# Designing a minibinder against polyketide cyclase from Massilia arenosa

Target sequence: MRDNTGIALSRPLPLDAIRLPAAAAVLVSRAPRCVSYELHGHLAAPPAAVWAALRDVERWPRWTPTVTRAAWVHQATLVTGARVRLHQPGLLPATWTVEQAEPFRGFSWSCQGLGVSVQAGHWIEPAADGCQLCLTITLRGPCAAAAALLFGRLNQRYLQRELAGLAEYLGRCHPPVSMNGDATP

Starting binder sequence: SERERRIERALSEIRARMRAIRRLEQAGDDEEADRRKASLFRFIQQILEQLDGEDREEILRTLEREFGVI

Predicted complex (target, then binder):
Amino acid sequence: MRDNTGIALSRPLPLDAIRLPAAAAVLVSRAPRCVSYELHGHLAAPPAAVWAALRDVERWPRWTPTVTRAAWVHQATLVTGARVRLHQPGLLPATWTVEQAEPFRGFSWSCQGLGVSVQAGHWIEPAADGCQLCLTITLRGPCAAAAALLFGRLNQRYLQRELAGLAEYLGRCHPPVSMNGDATP
Amino acid sequence: SERERRIERALSEIRARMRAIRRLEQAGDDEEADRRKASLFRFIQQILEQLDGEDREEILRTLEREFGVI
Repeated sequence: MRDNTGIALSRPLPLDAIRLPAAAAVLVSRAPRCVSYELHGHLAAPPAAVWAALRDVERWPRWTPTVTRAAWVHQATLVTGARVRLHQPGLLPATWTVEQAEPFRGFSWSCQGLGVSVQAGHWIEPAADGCQLCLTITLRGPCAAAAALLFGRLNQRYLQRELAGLAEYLGRCHPPVSMNGDATP
Repeated sequence: SERERRIERALSEIRARMRAIRRLEQAGDDEEADRRKASLFRFIQQILEQLDGEDREEILRTLEREFGVI
């Protein structure tokens, strides 16, 4: 469990912080050599469907505008130590290394630059009518302030776009049960 | 000193590129502004690789003081 100065997904998340994907507010925390961004959102899809979408990393460009290309470097499975080359608009291509992956609960990965490490997390918590997704970006190191200065608004916007894109994708691939009876193929 | 001249040259270049980025943002060209931010961060990283820890901290403190929000 992470302390109160960081983003903690091992603790229950406040469900009343962010309800819907569009224009959801990103929480920003600043400390010496550490800047964190956190977005919470509800998805009307079960944890298994969310996990299936997240683990299929090479198909992320189909549902999020924040990734134009994703390719596994050696492994084709989202497990600790696996590496993915990502191309994102407005950012240099980077290789991300999976730090933690727990099926149906989420994963984190990181990339390193001179003077800053970037860690991103995608965490799933079951909820009564779907799940809560917590998206995080944490910048650590002596260049964290410079990175936050240059990329902070982009990072916040990318979290929002990822949440919205995932919600739309899950609505197409795993339509929620509806009172209107849309069970026909 | 040569140390001071190197820092001043770096800061001058960073300031110029920050102004160009702000002009792009004011003109609504956020995609190009974001691309230039990525390029500028790489430039800053290259400069910091060439300097020791004290010089690195001096540059970072100056940038935060002058450009705290983008």

Every structure and every effect on binding described here was computed, not measured.

## 1. Positions 34, 53 and 60

We begin with three substitutions in the binder: Asp34 to Met, Gly53 to Ala and Leu60 to Met. Together they were predicted to boost binding greatly, and all were carried forward.

On the binder's second helix, Asp34 had only grazed the target, whereas Met34 settled against the target's loop at Gly90, Leu91 and Leu92. A flexible, nonpolar chain plausibly suited those leucines better than a carboxylate. On the third helix, Met60 exchanged the leucine's contact with target Cys143 for Ala145, Ala146 and Leu149, while position 53 stayed clear of the target. The binder also shifted, so we cannot credit any single substitution.

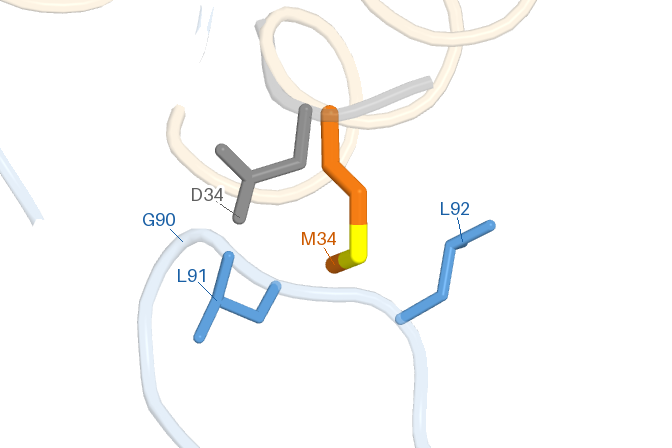
Asp34 to Met beside target Gly90, Leu91 and Leu92, with the old side chain gray, the new one orange and the target's residues blue. The close-ups each come from a single predicted structure, whose polar contacts are dashed; the text follows the consensus of the predictions, so the two can differ.

## 2. Positions 34, 63 and 70

Next came Met34 to Phe, Leu63 to Phe and Ile70 to Asn. The predicted effect was strongly negative, and they were dropped.

Phe34 touched the same target residues as the methionine, and Phe63, on the third helix, added target Ala146 to its contact with Leu149. The binder's tail, however, let go. Ile70 had rested on target Arg30 and Ala148 and made backbone hydrogen bonds to Arg153 and Gln156, while Asn70 held nothing steadily. That loss may have mattered, as may the bulk of the new rings.

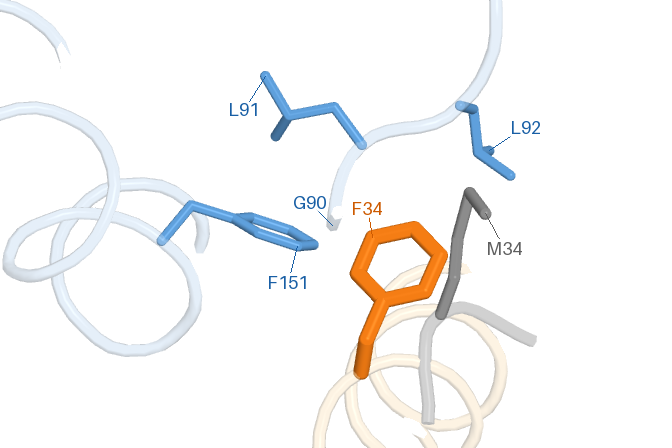
Met34 to Phe, with target Gly90, Leu91, Leu92 and Phe151.

## 3. Position 37

Lys37 to Tyr, alone, was predicted to be highly deleterious and was rejected.

From the second helix, the lysine had lain against target Phe151 and hydrogen-bonded to the backbone of Leu150. With tyrosine, the binder could not be placed reliably. Perhaps a rigid ring could not fit where a slender, flexible chain had.

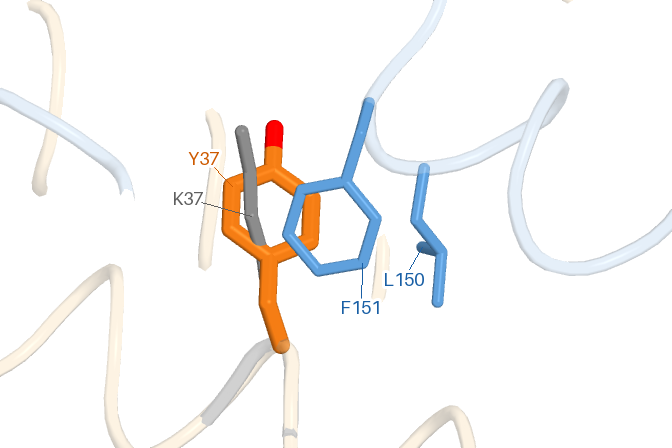
Lys37 to Tyr, overlaid on the earlier pose near target Leu150 and Phe151.

## 4. Position 41

Phe41 to Asn was predicted to diminish binding sharply, so the phenylalanine stayed.

Its ring had projected from the second helix into a hydrophobic patch formed by target Leu114, Val116, Cys143, Ala146, Ala147 and Leu150. The asparagine variant had no dependable pose. A small polar amide would presumably leave that surface poorly covered.

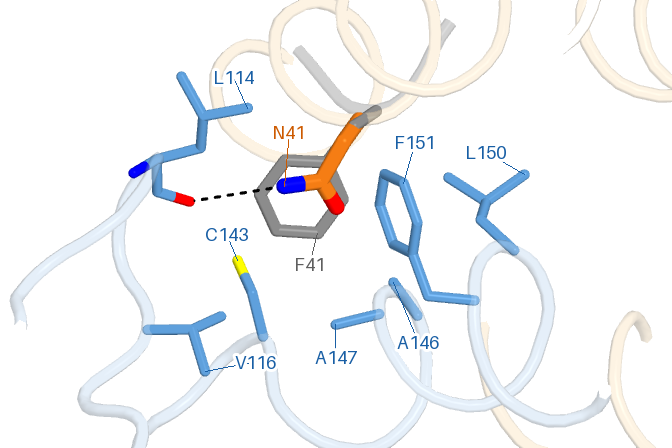
Phe41 to Asn, amid target Leu114, Val116, Cys143, Ala146, Ala147, Leu150 and Phe151.

## 5. Position 69

For Val69 to Asp, the predicted effect was large and positive, making this variant the best design so far.

In the binder's tail, valine had merely brushed target Arg30 and Gln156. Aspartate formed a salt bridge with Arg30 and touched Gly152. Nearby, binder Phe41 gained target Phe151, and binder Arg22 no longer sat close to the like-charged target Arg153. Because this substitution came alone, we can credit it, and charge pairing is the likeliest reason.

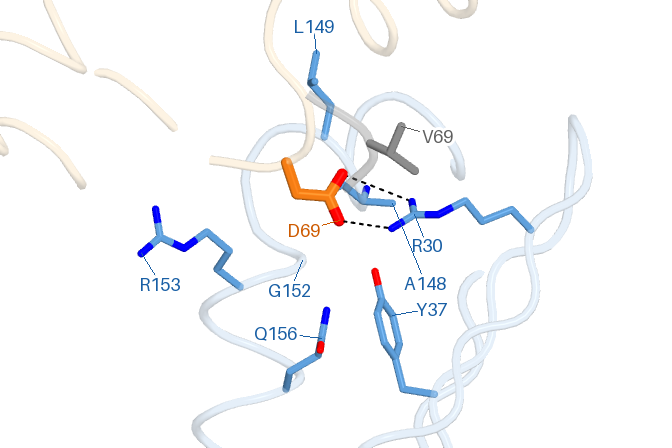
Val69 to Asp, with target residues including Arg30, Gly152, Arg153 and Gln156.

## 6. Position 48

Leu48 to Arg was predicted to be severely deleterious and was discarded.

The leucine, on the second helix, had lightly touched target Pro142, Cys143 and Ala146. Arginine lay more firmly against Pro142 and Cys143 and even hydrogen-bonded to the Pro142 backbone. But notice that it brought a positive charge close to target Arg33. That repulsion may have outweighed the added contacts.

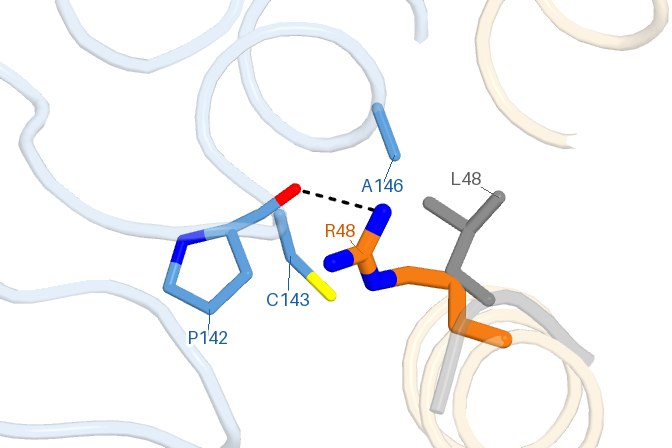
Leu48 to Arg, near target Pro142, Cys143 and Ala146.

## 7. Positions 38 and 45

Ala38 to His and Gln45 to Ser, both on the second helix, were together predicted to be beneficial. Both joined the best design so far.

Ala38 had scarcely reached target Phe151. Histidine met Leu91, Leu92 and Phe151 and hydrogen-bonded to the backbone of Gly90, its ring offering both a flat face and a polar edge. Ser45 largely gave up the glutamine's contacts with target Leu114 and Cys143. The histidine thus looks the likelier contributor, though it was never tested alone.

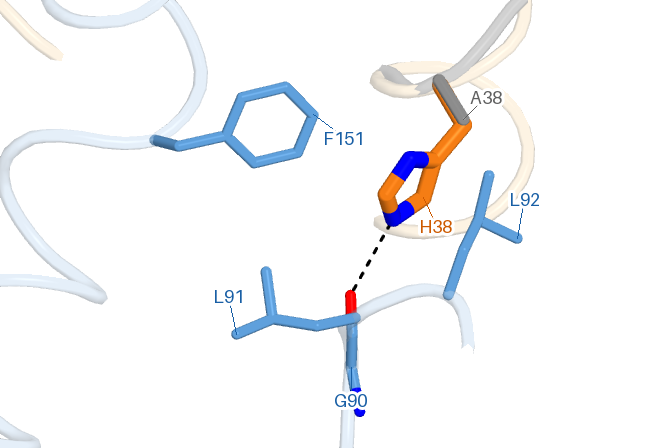
Ala38 to His, with target Gly90, Leu91, Leu92 and Phe151.

## 8. Positions 16 and 70

The pairing of Ala16 to Pro with Ile70 to Val was predicted to be neutral and was not retained.

Position 16, on the first helix, stayed away from the target. Ile70 by now leaned on target Leu150 and shared a backbone hydrogen bond with Leu149, and valine lost both. Either those contacts were dispensable, or new ones, from binder Met18 to target Leu150 and binder Phe41 to target Val116, compensated.

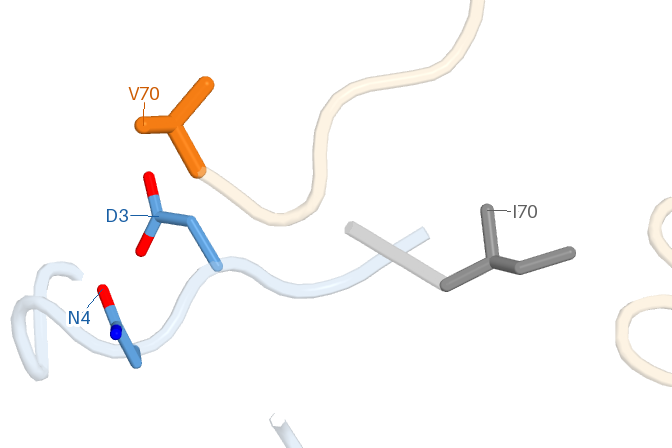
Ile70 to Val, with target Asp3 and Asn4.

## 9. Position 68

Gly68 to Lys left predicted binding essentially unchanged, and glycine remained.

Both residues only skimmed target Leu149 from the binder's tail, so the added charge apparently found nothing to attract or repel.

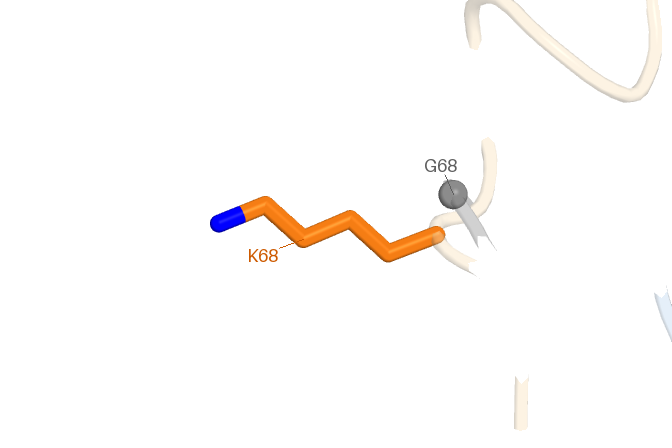
Gly68 to Lys, with no target residue near enough to be drawn.

## 10. Positions 37 and 57

Lys37 to Ala came with Glu57 to Tyr. Their predicted effect was negative, and neither was kept.

Ala37 still touched target Leu150 and Phe151, but a methyl group could not supply the lysine's hydrogen bond. On the third helix, Tyr57 lost the glutamate's contact with target Pro32. The pose also moved, and binder His38 lost its bond to target Gly90. Any of these losses could have contributed.

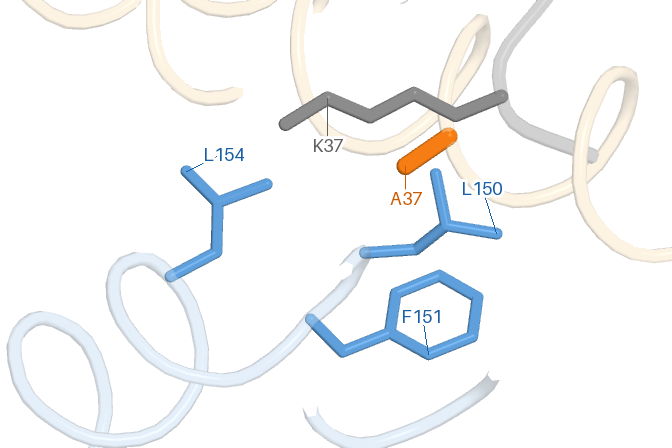
Lys37 to Ala, beside target Leu150, Phe151 and Leu154.

## 11. Position 40

Leu40 to Ala was predicted to make little difference and was not adopted.

Alanine still reached target Leu150 from the second helix, suggesting that this contact did not need a large side chain.

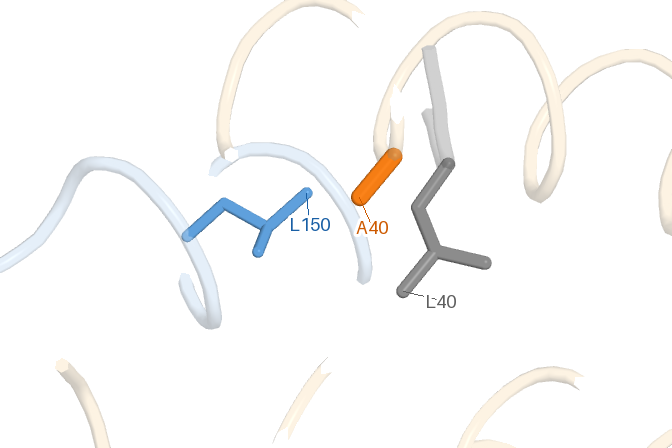
Leu40 to Ala, next to target Leu150.

## 12. Positions 41, 57 and 63

Here we had Phe41 to Met, Glu57 to Pro and Leu63 to Phe. The combination was predicted to diminish binding greatly and was set aside.

Met41 covered less of the hydrophobic patch, missing target Cys143 and Phe151. Pro57 left target Pro32 and may have strained its own helix, while Phe63 kept target Leu149. The binder shifted, losing the hydrogen bonds from its Lys37 and His38. The result fits a need for a ring at position 41, without isolating it.

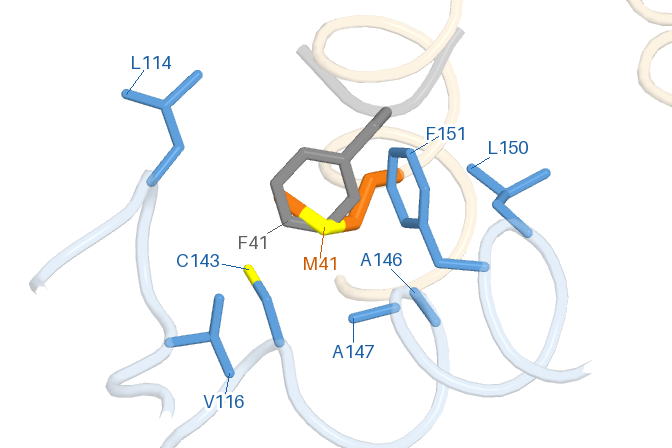
Phe41 to Met, among target residues including Leu114, Cys143, Leu150 and Phe151.

## 13. Positions 45, 57 and 63

Ser45 to Trp, Glu57 to Trp and Leu63 to Val were jointly predicted to be deleterious, and none went forward.

Trp45 rested on target Leu114 and Cys143, and Trp57 on Ala31 and Pro32, so the larger rings did add contacts. Val63 still touched target Leu149, but binder Met60 no longer did. Looser packing around that leucine is one possible explanation.

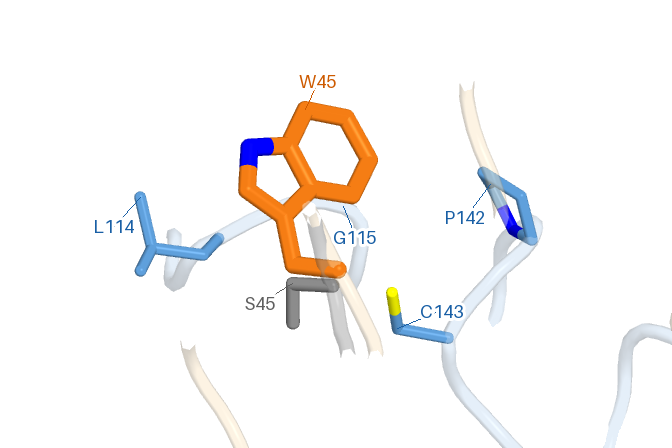
Ser45 to Trp, with target Leu114, Gly115, Pro142 and Cys143.

## 14. Positions 57, 63 and 70

With Glu57 to Ile, Leu63 to Ile and Ile70 to Val, the predicted effect was negative, and the best design so far stood.

The new isoleucines preserved the contacts with target Pro32 and Leu149. Val70 lost its hold on target Leu149 and Leu150, but that had been tolerated in variant 8. The contacts therefore explain little, although isoleucine's branching near the backbone may have suited the third helix poorly.

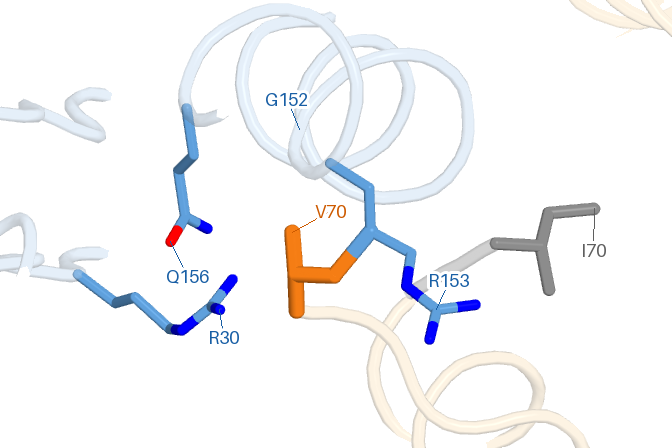
Ile70 to Val, near target Arg30, Gly152, Arg153 and Gln156.

## 15. Position 18

Met18 to Leu had a neutral predicted effect, and methionine was retained.

Either residue reached target Leu149 from the first helix, as one might expect of nonpolar chains of similar size.

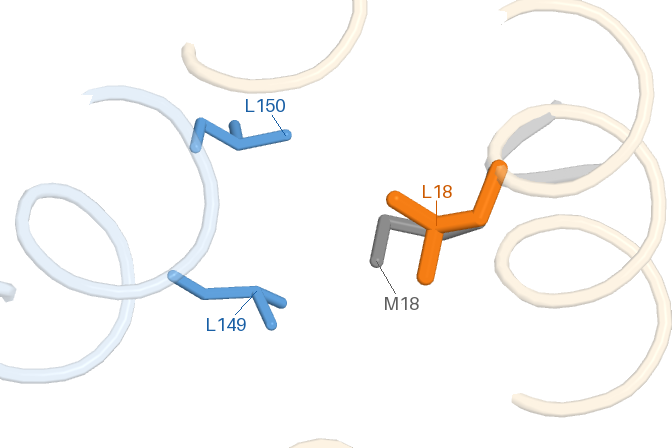
Met18 to Leu, beside target Leu149 and Leu150.

## 16. Positions 39, 42 and 64

Ser39 to Glu, Arg42 to Ile and Glu64 to Ile were together predicted to diminish binding and were left behind.

On the second helix, position 39 stayed off the target and position 42 kept target Leu114. On the third, Ile64 settled against target Pro32 and Ala145, where glutamate had only lightly met Arg30, Ala145 and Leu149. Meanwhile, binder Asp69 lost its salt bridge to target Arg30, and binder Ile70 came loose. Releasing the tail probably cost more than the new packing returned.

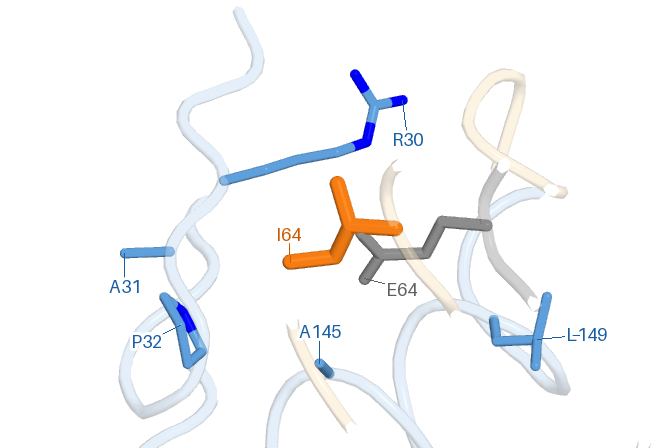
Glu64 to Ile, with target Arg30, Ala31, Pro32, Ala145 and Leu149.

## 17. Positions 57 and 60

Glu57 to Leu with Met60 to Leu was predicted to be deleterious, so neither was adopted.

Leu57 kept target Pro32. Leu60 kept target Ala145 and Ala146 but missed Leu149, which hints that methionine's longer reach was useful. A new salt bridge between binder Glu64 and target Arg30 did not rescue the pair.

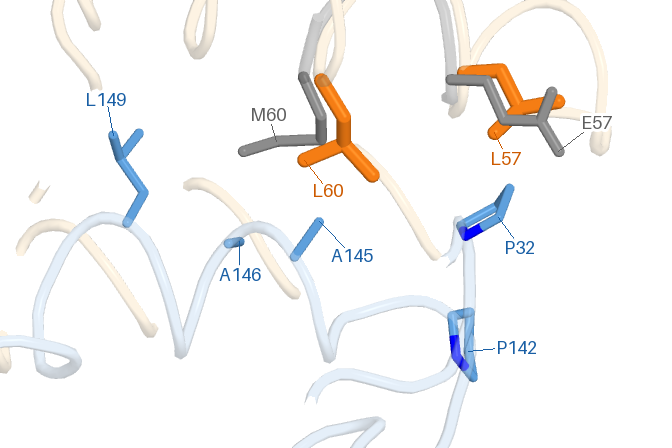
Met60 to Leu and Glu57 to Leu, with target Pro32, Pro142, Ala145, Ala146 and Leu149.

## 18. Position 57

Glu57 to Asp was predicted to have no appreciable effect, and glutamate stayed.

The shorter side chain preserved both the negative charge and the contact with target Pro32.

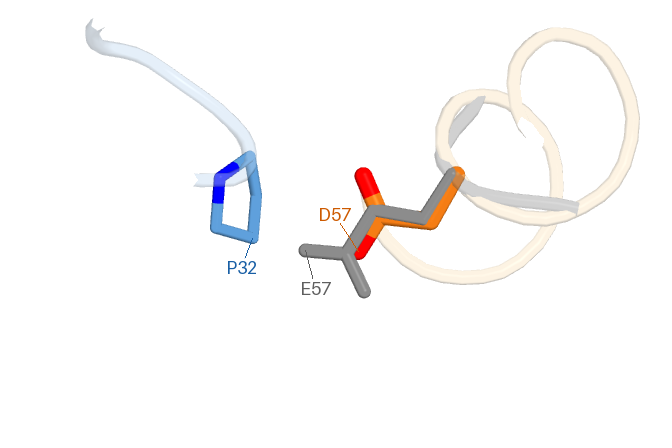
Glu57 to Asp, next to target Pro32.

## What this target wants from a binder

The best design overall was variant 7, carrying Asp34 to Met, Ala38 to His, Gln45 to Ser, Gly53 to Ala, Leu60 to Met and Val69 to Asp. Its interface was modelled with confidence, and its predicted binding was far better than that of the starting binder.

Final binder sequence: SERERRIERALSEIRARMRAIRRLEQAGDDEEAMRRKHSLFRFISQILEQLDAEDREEIMRTLEREFGDI

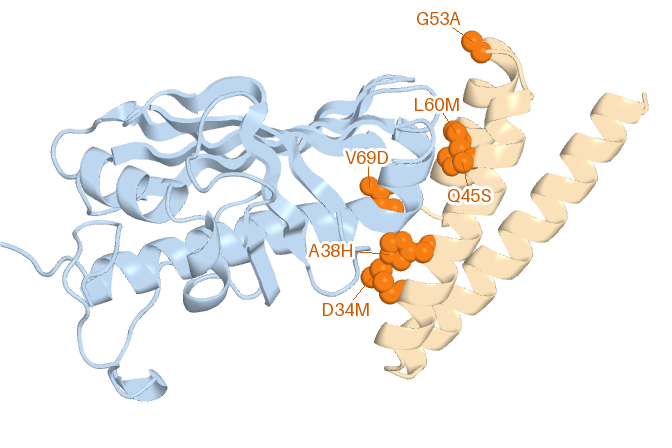
The final complex, with the target pale blue, the binder pale orange and the side chains that differ from the start as orange spheres.

The predictions favored a hydrophobic center with well-placed polar partners around it. The firmest evidence was for phenylalanine at binder position 41, covering the patch between target Leu114 and Phe151, lysine at 37, bonding to the target's Leu150 backbone, and aspartate at 69, pairing with target Arg30.

From combined substitutions, and so less certainly, they favored methionine at binder position 34 and histidine at 38 by the target's Gly90 loop, methionine at 60 and leucine at 63 against target Leu149, and an acidic residue at 57. Binder positions 18, 40 and 68 tolerated the changes tried.

They argued against a small polar residue at binder position 41, a bulky ring at 37 and a positive charge at 48, near target Arg33. Extra contacts alone were a poor guide, especially when they brought like charges together or came at the expense of the salt bridge to target Arg30.